# Reading a minibinder interface through its mutations

The target is a nucleotidyltransferase domain-containing protein from Caldicellulosiruptor.

Target sequence: MVKDEIVKVLREYFEKDDKVIFAYLFGSYARGNANKSSDIDIAVYIKKGKDVTENLLYQLDTKKNLEKILGKEVDFVILNDADPLLKHEVFSDGILIIDKDHDLYVDVRVKNFYEYMDKKKYLEICALYQREYFMDGKKRDCNSKG

Starting minibinder: GFARAERLIDALVAANRAGDRSRIIDVLKDLIREAHANPGPRQAADYLAQVRPLFSRKYRRIIAIIIRLFRQ

Backbone model:
């Protein structure tokens, strides 16, 4: 299936799913460089239940249903508690399939932008201190020198 | 307790070896239900952790959560 066909199928599916607030196609299919062995990467932001079990069963049910419809393996991710770097990838490279609550969508995007910037700055600081460690001939964590 | 979880983990490994994605999902759902109904058998969590590397990245994430459910 081509990208536009995948997006149409996913939009129809998620339109009927009242748990879904917004959804993205991401990864190689969204970037346009998928091959035959590529998984279809799908991310959703949902109305989370309080029960972890309910959310996991929802994730697995949805993965199974989408694999049946699309005829390919699906990597189905819940964005609500995903790592900020993964969320950044989805928002940067992904295709928005559906947006049912735009104010919430914007709030999530803004919060993630700041979370991503903080995480990126932290990683850059750690890399800087590792370079100083190499110059000193000692190995240290990112906040110290030997 | 552990006997049913052990049988489900064995079934999960077998489904993965066969490449039967639908079966993998069905067994994962049964494991989630088992962990919810019978939390706490560390042997189940330990066995899942032992077999987890056999699975693709997406299943590993789900298996990690199930391990935490058994360790509650």
């Amino acid at each position: 299936m081509v990208k536009d066909e995948i997006v149409k199928v996913l939009r129809e599916y998620f339109e009927k799913d009242d748990k879904v607030i917004f959804a993205y196609l991401f990864g190689s299919y969204a970037r346009g460089n998928a091959n035959k062995s590529s998984d279809i990467d799908i991310a959703v932001y949902i109305k989370k239940g309080k029960d972890v079990t309910e959310n996991l069963l929802y994730q697995l049910d949805t993965k199974k249903n989408l694999e049946k419809i699309l005829g390919k393996e699906v990597d189905f991710v819940i964005l609500n508690d995903a790592d900020p770097l993964l969320k950044h990838e989805v928002f940067s490279d992904g295709i928005l399939i559906i947006d049912k609550d735009h104010d919430l969508y914007v709030d999530v995007r803004v919060k993630n932008f700041y979370e991503y910037m903080d995480k990126k700055k932290y990683l850059e600081i750690c890399a800087l201190y590792q370079r100083e460690y190499f110059m000193d001939g000692k190995k240290r964590d990112c906040n110290s020198k030997g | 307790g552990f006997a049913r979880a052990e049988r489900l983990i064995d079934a999960l490994v077998a489904a993965n070896r066969a490449g039967d994605r639908s079966r993998i999902i069905d067994v994962l759902k049964d494991l989630i239900r088992e962990a919810h109904a019978n939390p706490g058998p560390r042997q189940a969590a330990d066995y899942l952790a032992q077999v987890r590397p056999l699975f693709s990245r997406k299943y590993r994430r789900i298996i990690a959560i199930i391990i935490r459910l058994f360790r509650q």

All structures and binding outcomes here are computational estimates, and none has been measured.

## 1. I25W and I62Y

In the starting design, the first parent, Ile25 on helix 2 rests against target Leu60, Lys63 and Lys64, while Ile62 on helix 4 also meets Leu60. With both made aromatic, the candidate ranks worse. It has no reliable predicted pose. The rings may crowd Leu60, but neither can be blamed individually.

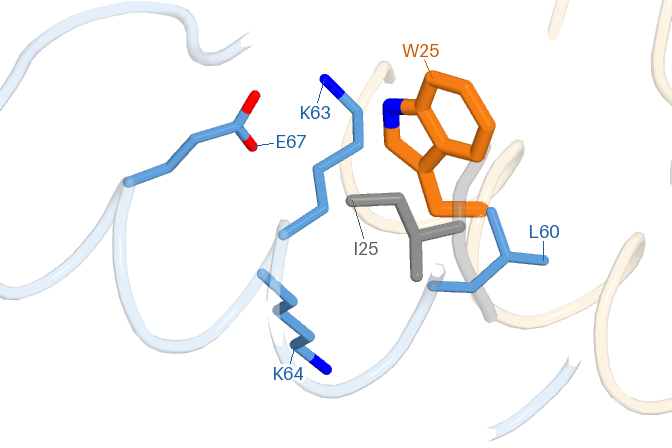
I25W beside target Leu60, Lys63, Lys64 and Glu67, with the old side chain gray, the new one orange and target residues blue. These views use one predicted model apiece and draw its polar contacts as dashes; a bond that most other predictions lack is treated as absent in the text.

## 2. Y59E

Binder Tyr59, on helix 4, lies against target Lys63. Glutamate here makes the modelled interaction far weaker. The pose is uncertain, but lost ring packing or repulsion from nearby target Glu73 could outweigh any attraction to the lysine in this parent.

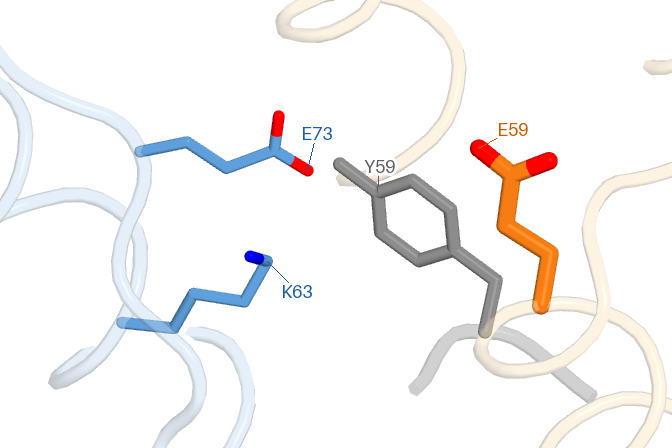
Y59E with target Lys63 and Glu73.

## 3. R21L and Y59N

Arg21, on binder helix 2, forms a salt bridge with target Glu67 and touches Glu73, while binder Tyr59 leans on target Lys63. Replacing both yields a candidate that ranks far worse. Its contacts cannot be trusted, though removal of the tyrosine, shared with candidate 2, is a plausible cause.

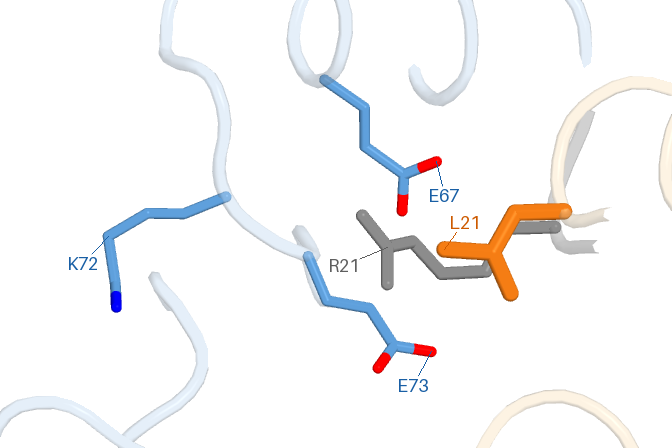
R21L with target Glu67, Lys72 and Glu73.

## 4. K29I

Binder Lys29, on helix 2, lays its carbon chain across target Leu57 and Leu60 and pairs its charge with Asp61. The modelled interaction gets weaker with isoleucine. No dependable pose emerges, but a purely hydrophobic side chain cannot keep the salt bridge, which may explain the loss.

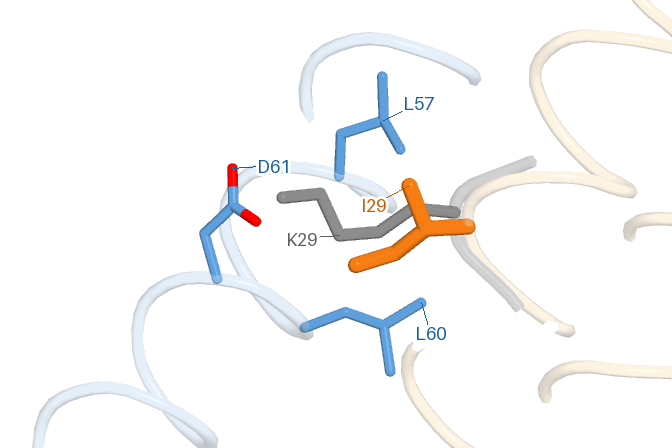
K29I near target Leu57, Leu60 and Asp61.

## 5. R21L and I25N

Binder Arg21 engages target Glu67 and Glu73, and binder Ile25 covers target Leu60, Lys63 and Lys64. This candidate ranks about level with the parent, which is retained.

The new Leu21 still touches Glu73, while Asn25 contacts Leu60 and hydrogen-bonds to its backbone. Binder Lys58 gains packing with target Lys63, and binder Tyr59 a hydrogen bond to it, perhaps offsetting the losses. Tolerance of R21L here also points toward Y59N as the problem in candidate 3.

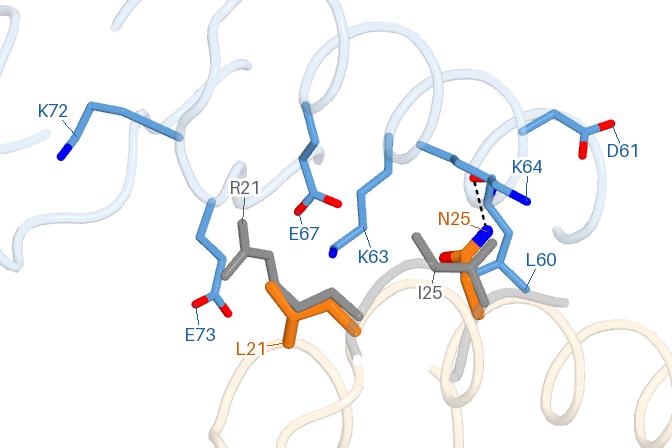
I25N and R21L among target Leu60, Lys63, Lys64, Glu67 and Glu73.

## 6. D26A and R61M

Both binder residues make salt bridges: Asp26 on helix 2 with target Lys64, and Arg61 on helix 4 with target Asp75. Without these charges, the candidate ranks worse. Its placement is unresolved, and the loss of either bridge could be responsible.

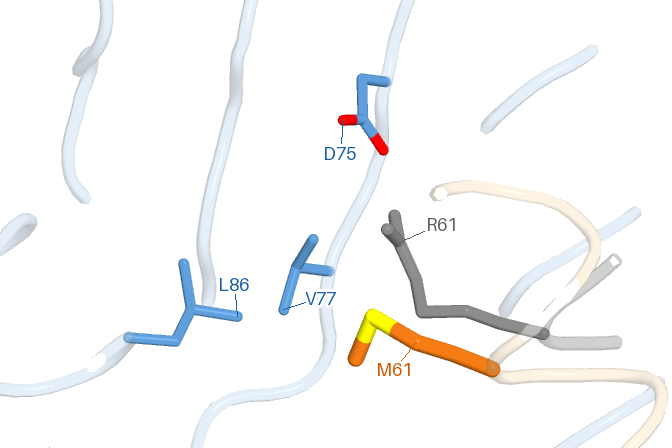
R61M with target Asp75, Val77 and Leu86.

## 7. K29E

This mutation reverses the charge of binder Lys29, which spans target Leu57 and Leu60 to reach Asp61. The result is a weaker modelled interaction. There is no trustworthy pose, but glutamate would be expected to repel Asp61. Together with K29I, this suggests that the positive charge is useful.

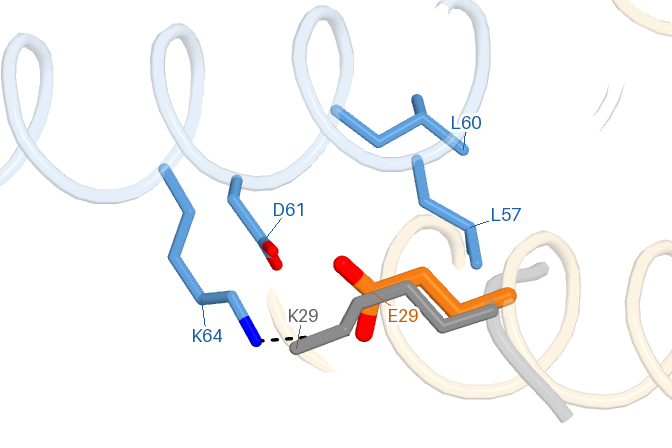
K29E beside target Leu57, Leu60, Asp61 and Lys64.

## 8. I65V

Binder Ile65, on helix 4, touches target Leu56. Shortening it to valine leaves the ranking essentially unchanged, and the parent stays. Valine still reaches Leu56, so the extra carbon appears dispensable.

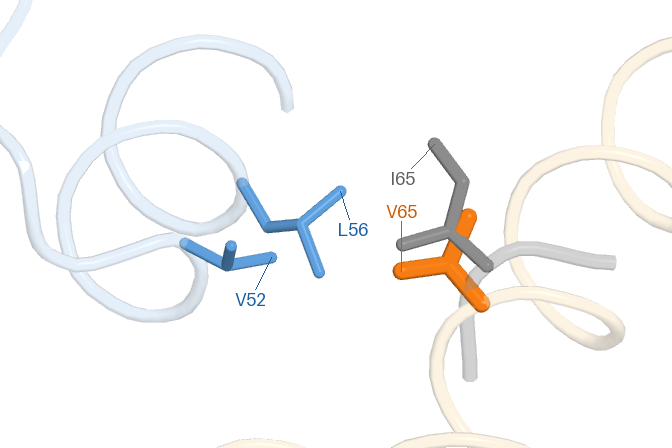
I65V with target Val52 and Leu56.

## 9. K58Q

Lys58, on binder helix 4, makes salt bridges with target Asp39 and Glu73 and rests against Glu73 and Asp75. With glutamine, the modelled interaction gets far stronger, and this candidate becomes the parent.

Gln58 hydrogen-bonds to target Lys63 and Glu73 while staying against Asp75. Because this acidic patch also holds a lysine, a neutral amide that both donates and accepts hydrogen bonds may suit it better than another positive charge. A salt bridge does not guarantee that a residue is the best choice.

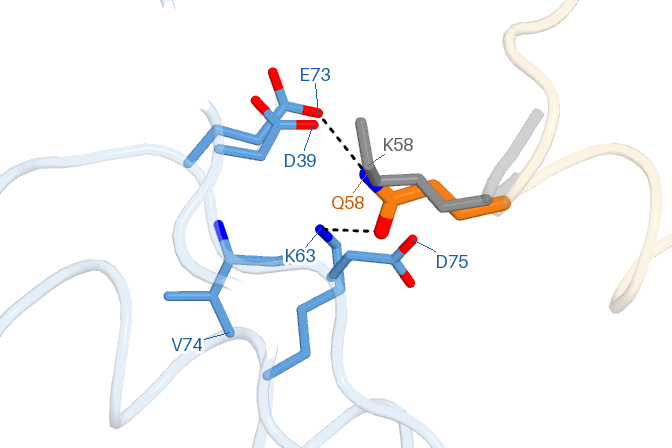
K58Q among target Asp39, Lys63, Glu73 and Asp75.

## 10. S22A, I25W, K29Q and Q58H

On binder helix 2, Ser22 hydrogen-bonds to target Lys64, Ile25 covers Leu60 and the neighboring lysines, and Lys29 pairs with Asp61. Binder Gln58 bonds to target Lys63 and Glu73. The combined candidate ranks far worse and cannot be placed confidently. Tryptophan at 25 and loss of Lys29 both echo earlier setbacks, but their shares cannot be separated.

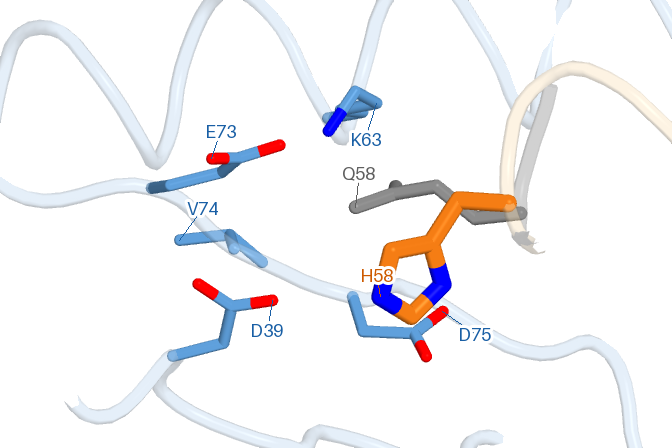
Q58H, laid onto the parent's pose, near target Asp39, Lys63, Glu73 and Asp75.

## 11. I65V

In the parent carrying Gln58, Ile65 still meets target Leu56. Valine again makes little difference to the ranking and is not kept. The Leu56 contact survives as before, which probably explains the tolerance.

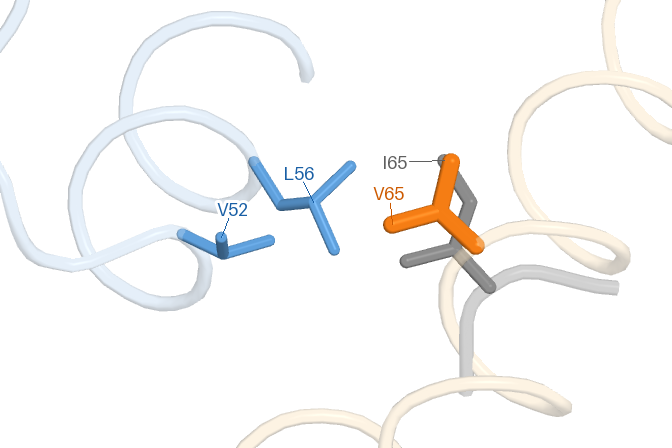
I65V beside target Val52 and Leu56.

## 12. I32A and I65Q

Binder Ile32, on helix 2, sits against target Thr53, Leu56 and Leu57, sharing Leu56 with binder Ile65. The candidate ranks far better, and both mutations are carried forward.

Ala32 and Gln65 each touch Leu56. Binder Arg33 now reaches target Leu57, and binder Gln58 adds packing against target Glu73. A smaller residue at 32 might let the helices settle differently, or glutamine might suit the interface edge. Neither mutation is tested alone.

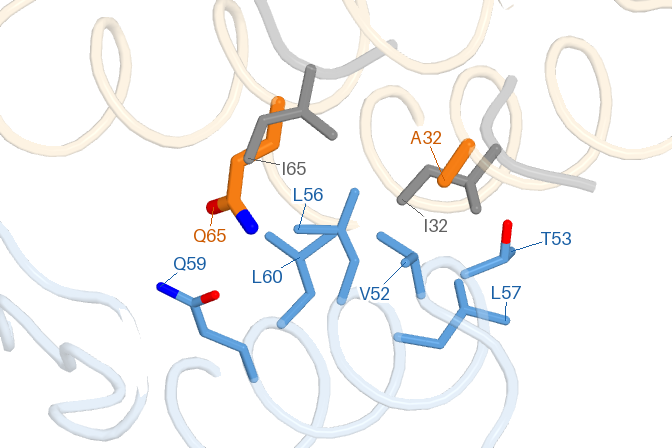
I32A and I65Q with target Val52, Thr53, Leu56, Leu57 and Gln59.

## 13. A32S, Q58A, Y59A and R61M

In this parent, Ala32 touches target Leu56, and Gln58 hydrogen-bonds to target Asp39, Lys63 and Glu73. Binder Tyr59 and Arg61 engage target Lys63 and Asp75, respectively. Changing all four makes the modelled interaction far weaker.

Binder Ser32 only grazes the target helix, Ala58 keeps just the Asp75 contact, and Ala59 has no stable partner. Met61 rests on target Val77 without a salt bridge. Although binder Leu69 gains target Leu56, the lost polar network probably matters more.

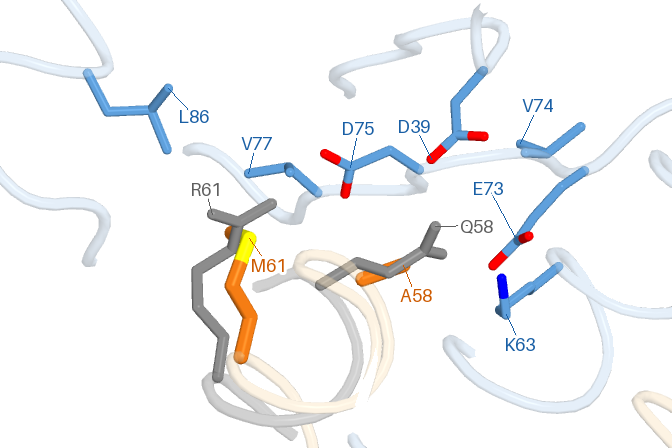
Q58A and R61M near target Asp39, Lys63, Glu73, Asp75 and Val77.

## 14. H36K, D46R, Q58S and Y59D

Binder His36, on helix 2, touches and hydrogen-bonds to target Thr53, whereas Asp46 on binder helix 3 has no lasting target contact. Binder Gln58 bonds to target Asp39, Lys63 and Glu73, and binder Tyr59 leans on that lysine. The modelled interaction gets stronger, making this the new parent.

Lys36 forms a salt bridge with target Asp51 while still touching Thr53, and Arg46 stays out of contact. Ser58 preserves the bonds to Lys63 and Glu73. Asp59 pairs with Lys63, despite lying near the negative Glu73. Elsewhere, binder Ser56 gains a hydrogen bond to target Glu73, binder Ile62 reaches target Leu56, binder Ser22 loses its bond to target Lys64, and binder Arg21 approaches the like-charged Lys63.

The new salt bridges may contribute, but no mutation is isolated. The contrast with Y59E could reflect aspartate's shorter reach or its changed neighbors.

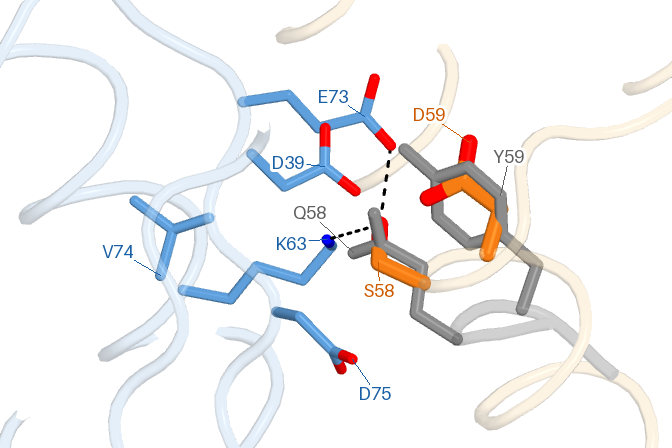
Q58S and Y59D among target Asp39, Lys63, Glu73 and Asp75.

## 15. L28Y

Binder Leu28, on helix 2, contacts target Leu60. The tyrosine candidate ranks worse. Its ring still meets Leu60, and binder Ser22 regains target Lys64. However, binder Ala32 and Ile62 lose target Leu56, and binder Asp59 loses its salt bridge, suggesting that the added bulk shifts the surrounding interface.

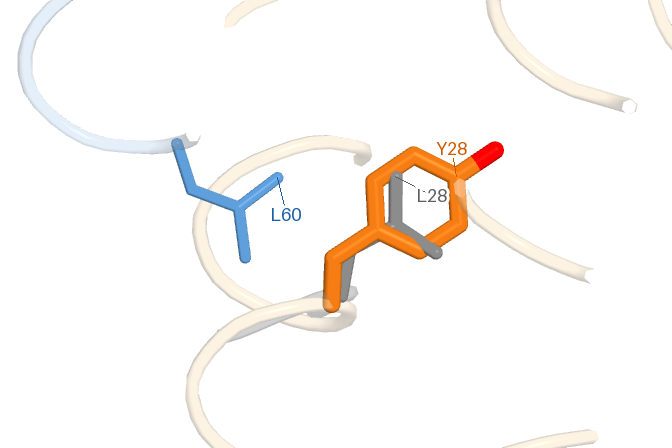
L28Y with target Leu60.

## 16. L28Q, A32V, K36H and N38G

Binder Leu28 and Ala32 touch target Leu60 and Leu56, respectively. Binder Lys36 engages target Asp51 and Thr53, while Asn38, in a binder loop, has no regular target partner. The modelled interaction holds about steady, so the parent remains.

Gln28 keeps Leu60, Val32 spreads across target Thr53, Leu56 and Leu57, and His36 trades the salt bridge for a hydrogen bond to Thr53. Gly38 remains uninvolved, and binder Leu69 takes over from Ile62 against target Leu56. Gains and losses may simply cancel.

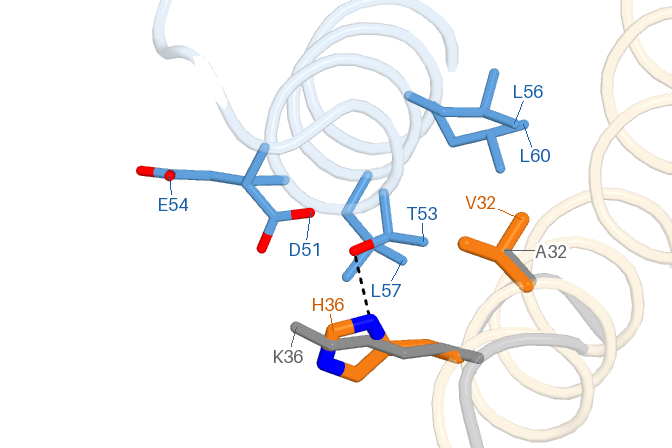
A32V and K36H near target Asp51, Thr53, Leu56 and Leu57.

## What the predictions favor

Candidate 14 is the best overall and ranks far better than the start, from which it differs by I32A, H36K, D46R, K58S, Y59D and I65Q. Its interface is predicted with confidence.

Final minibinder: GFARAERLIDALVAANRAGDRSRIIDVLKDLAREAKANPGPRQAARYLAQVRPLFSRSDRRIIAQIIRLFRQ

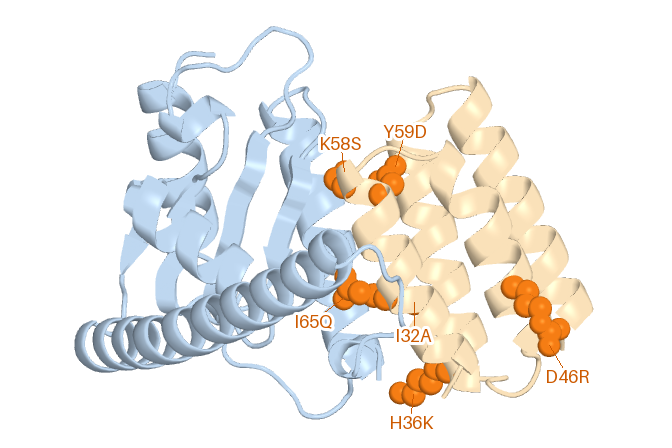
The whole final complex, with the target pale blue, the binder pale orange and side chains that differ from the start as orange spheres.

The predictions favor a binder whose helices 2 and 4 cover target Leu56, Leu57 and Leu60 with modestly sized side chains: Ile25, Leu28, Ala32 and Ile62. Some polarity is tolerated in combination, and Ala32 does well alongside binder Gln65, which hydrogen-bonds to target Gln59 in the final model.

Around this patch, the favored design matches charges. Binder Lys29, facing target Asp61, has the clearest support. Binder Asp26, Lys36 and Arg61 pair with target Lys64, Asp51 and Asp75, respectively, and the untested binder Arg57 reaches target Asp39, Asp41 and Asp75. Where target Lys63 meets Glu73, binder position 58 does best with a neutral hydrogen-bonding residue, glutamine or, in combination, serine. Position 59 should engage that lysine, through tyrosine or through aspartate in its final surroundings.

The predictions argue against adding aromatic bulk around target Leu60, removing the positive charge at binder position 29, neutralizing 26 and 61 together, or leaving 58 and 59 without their partners.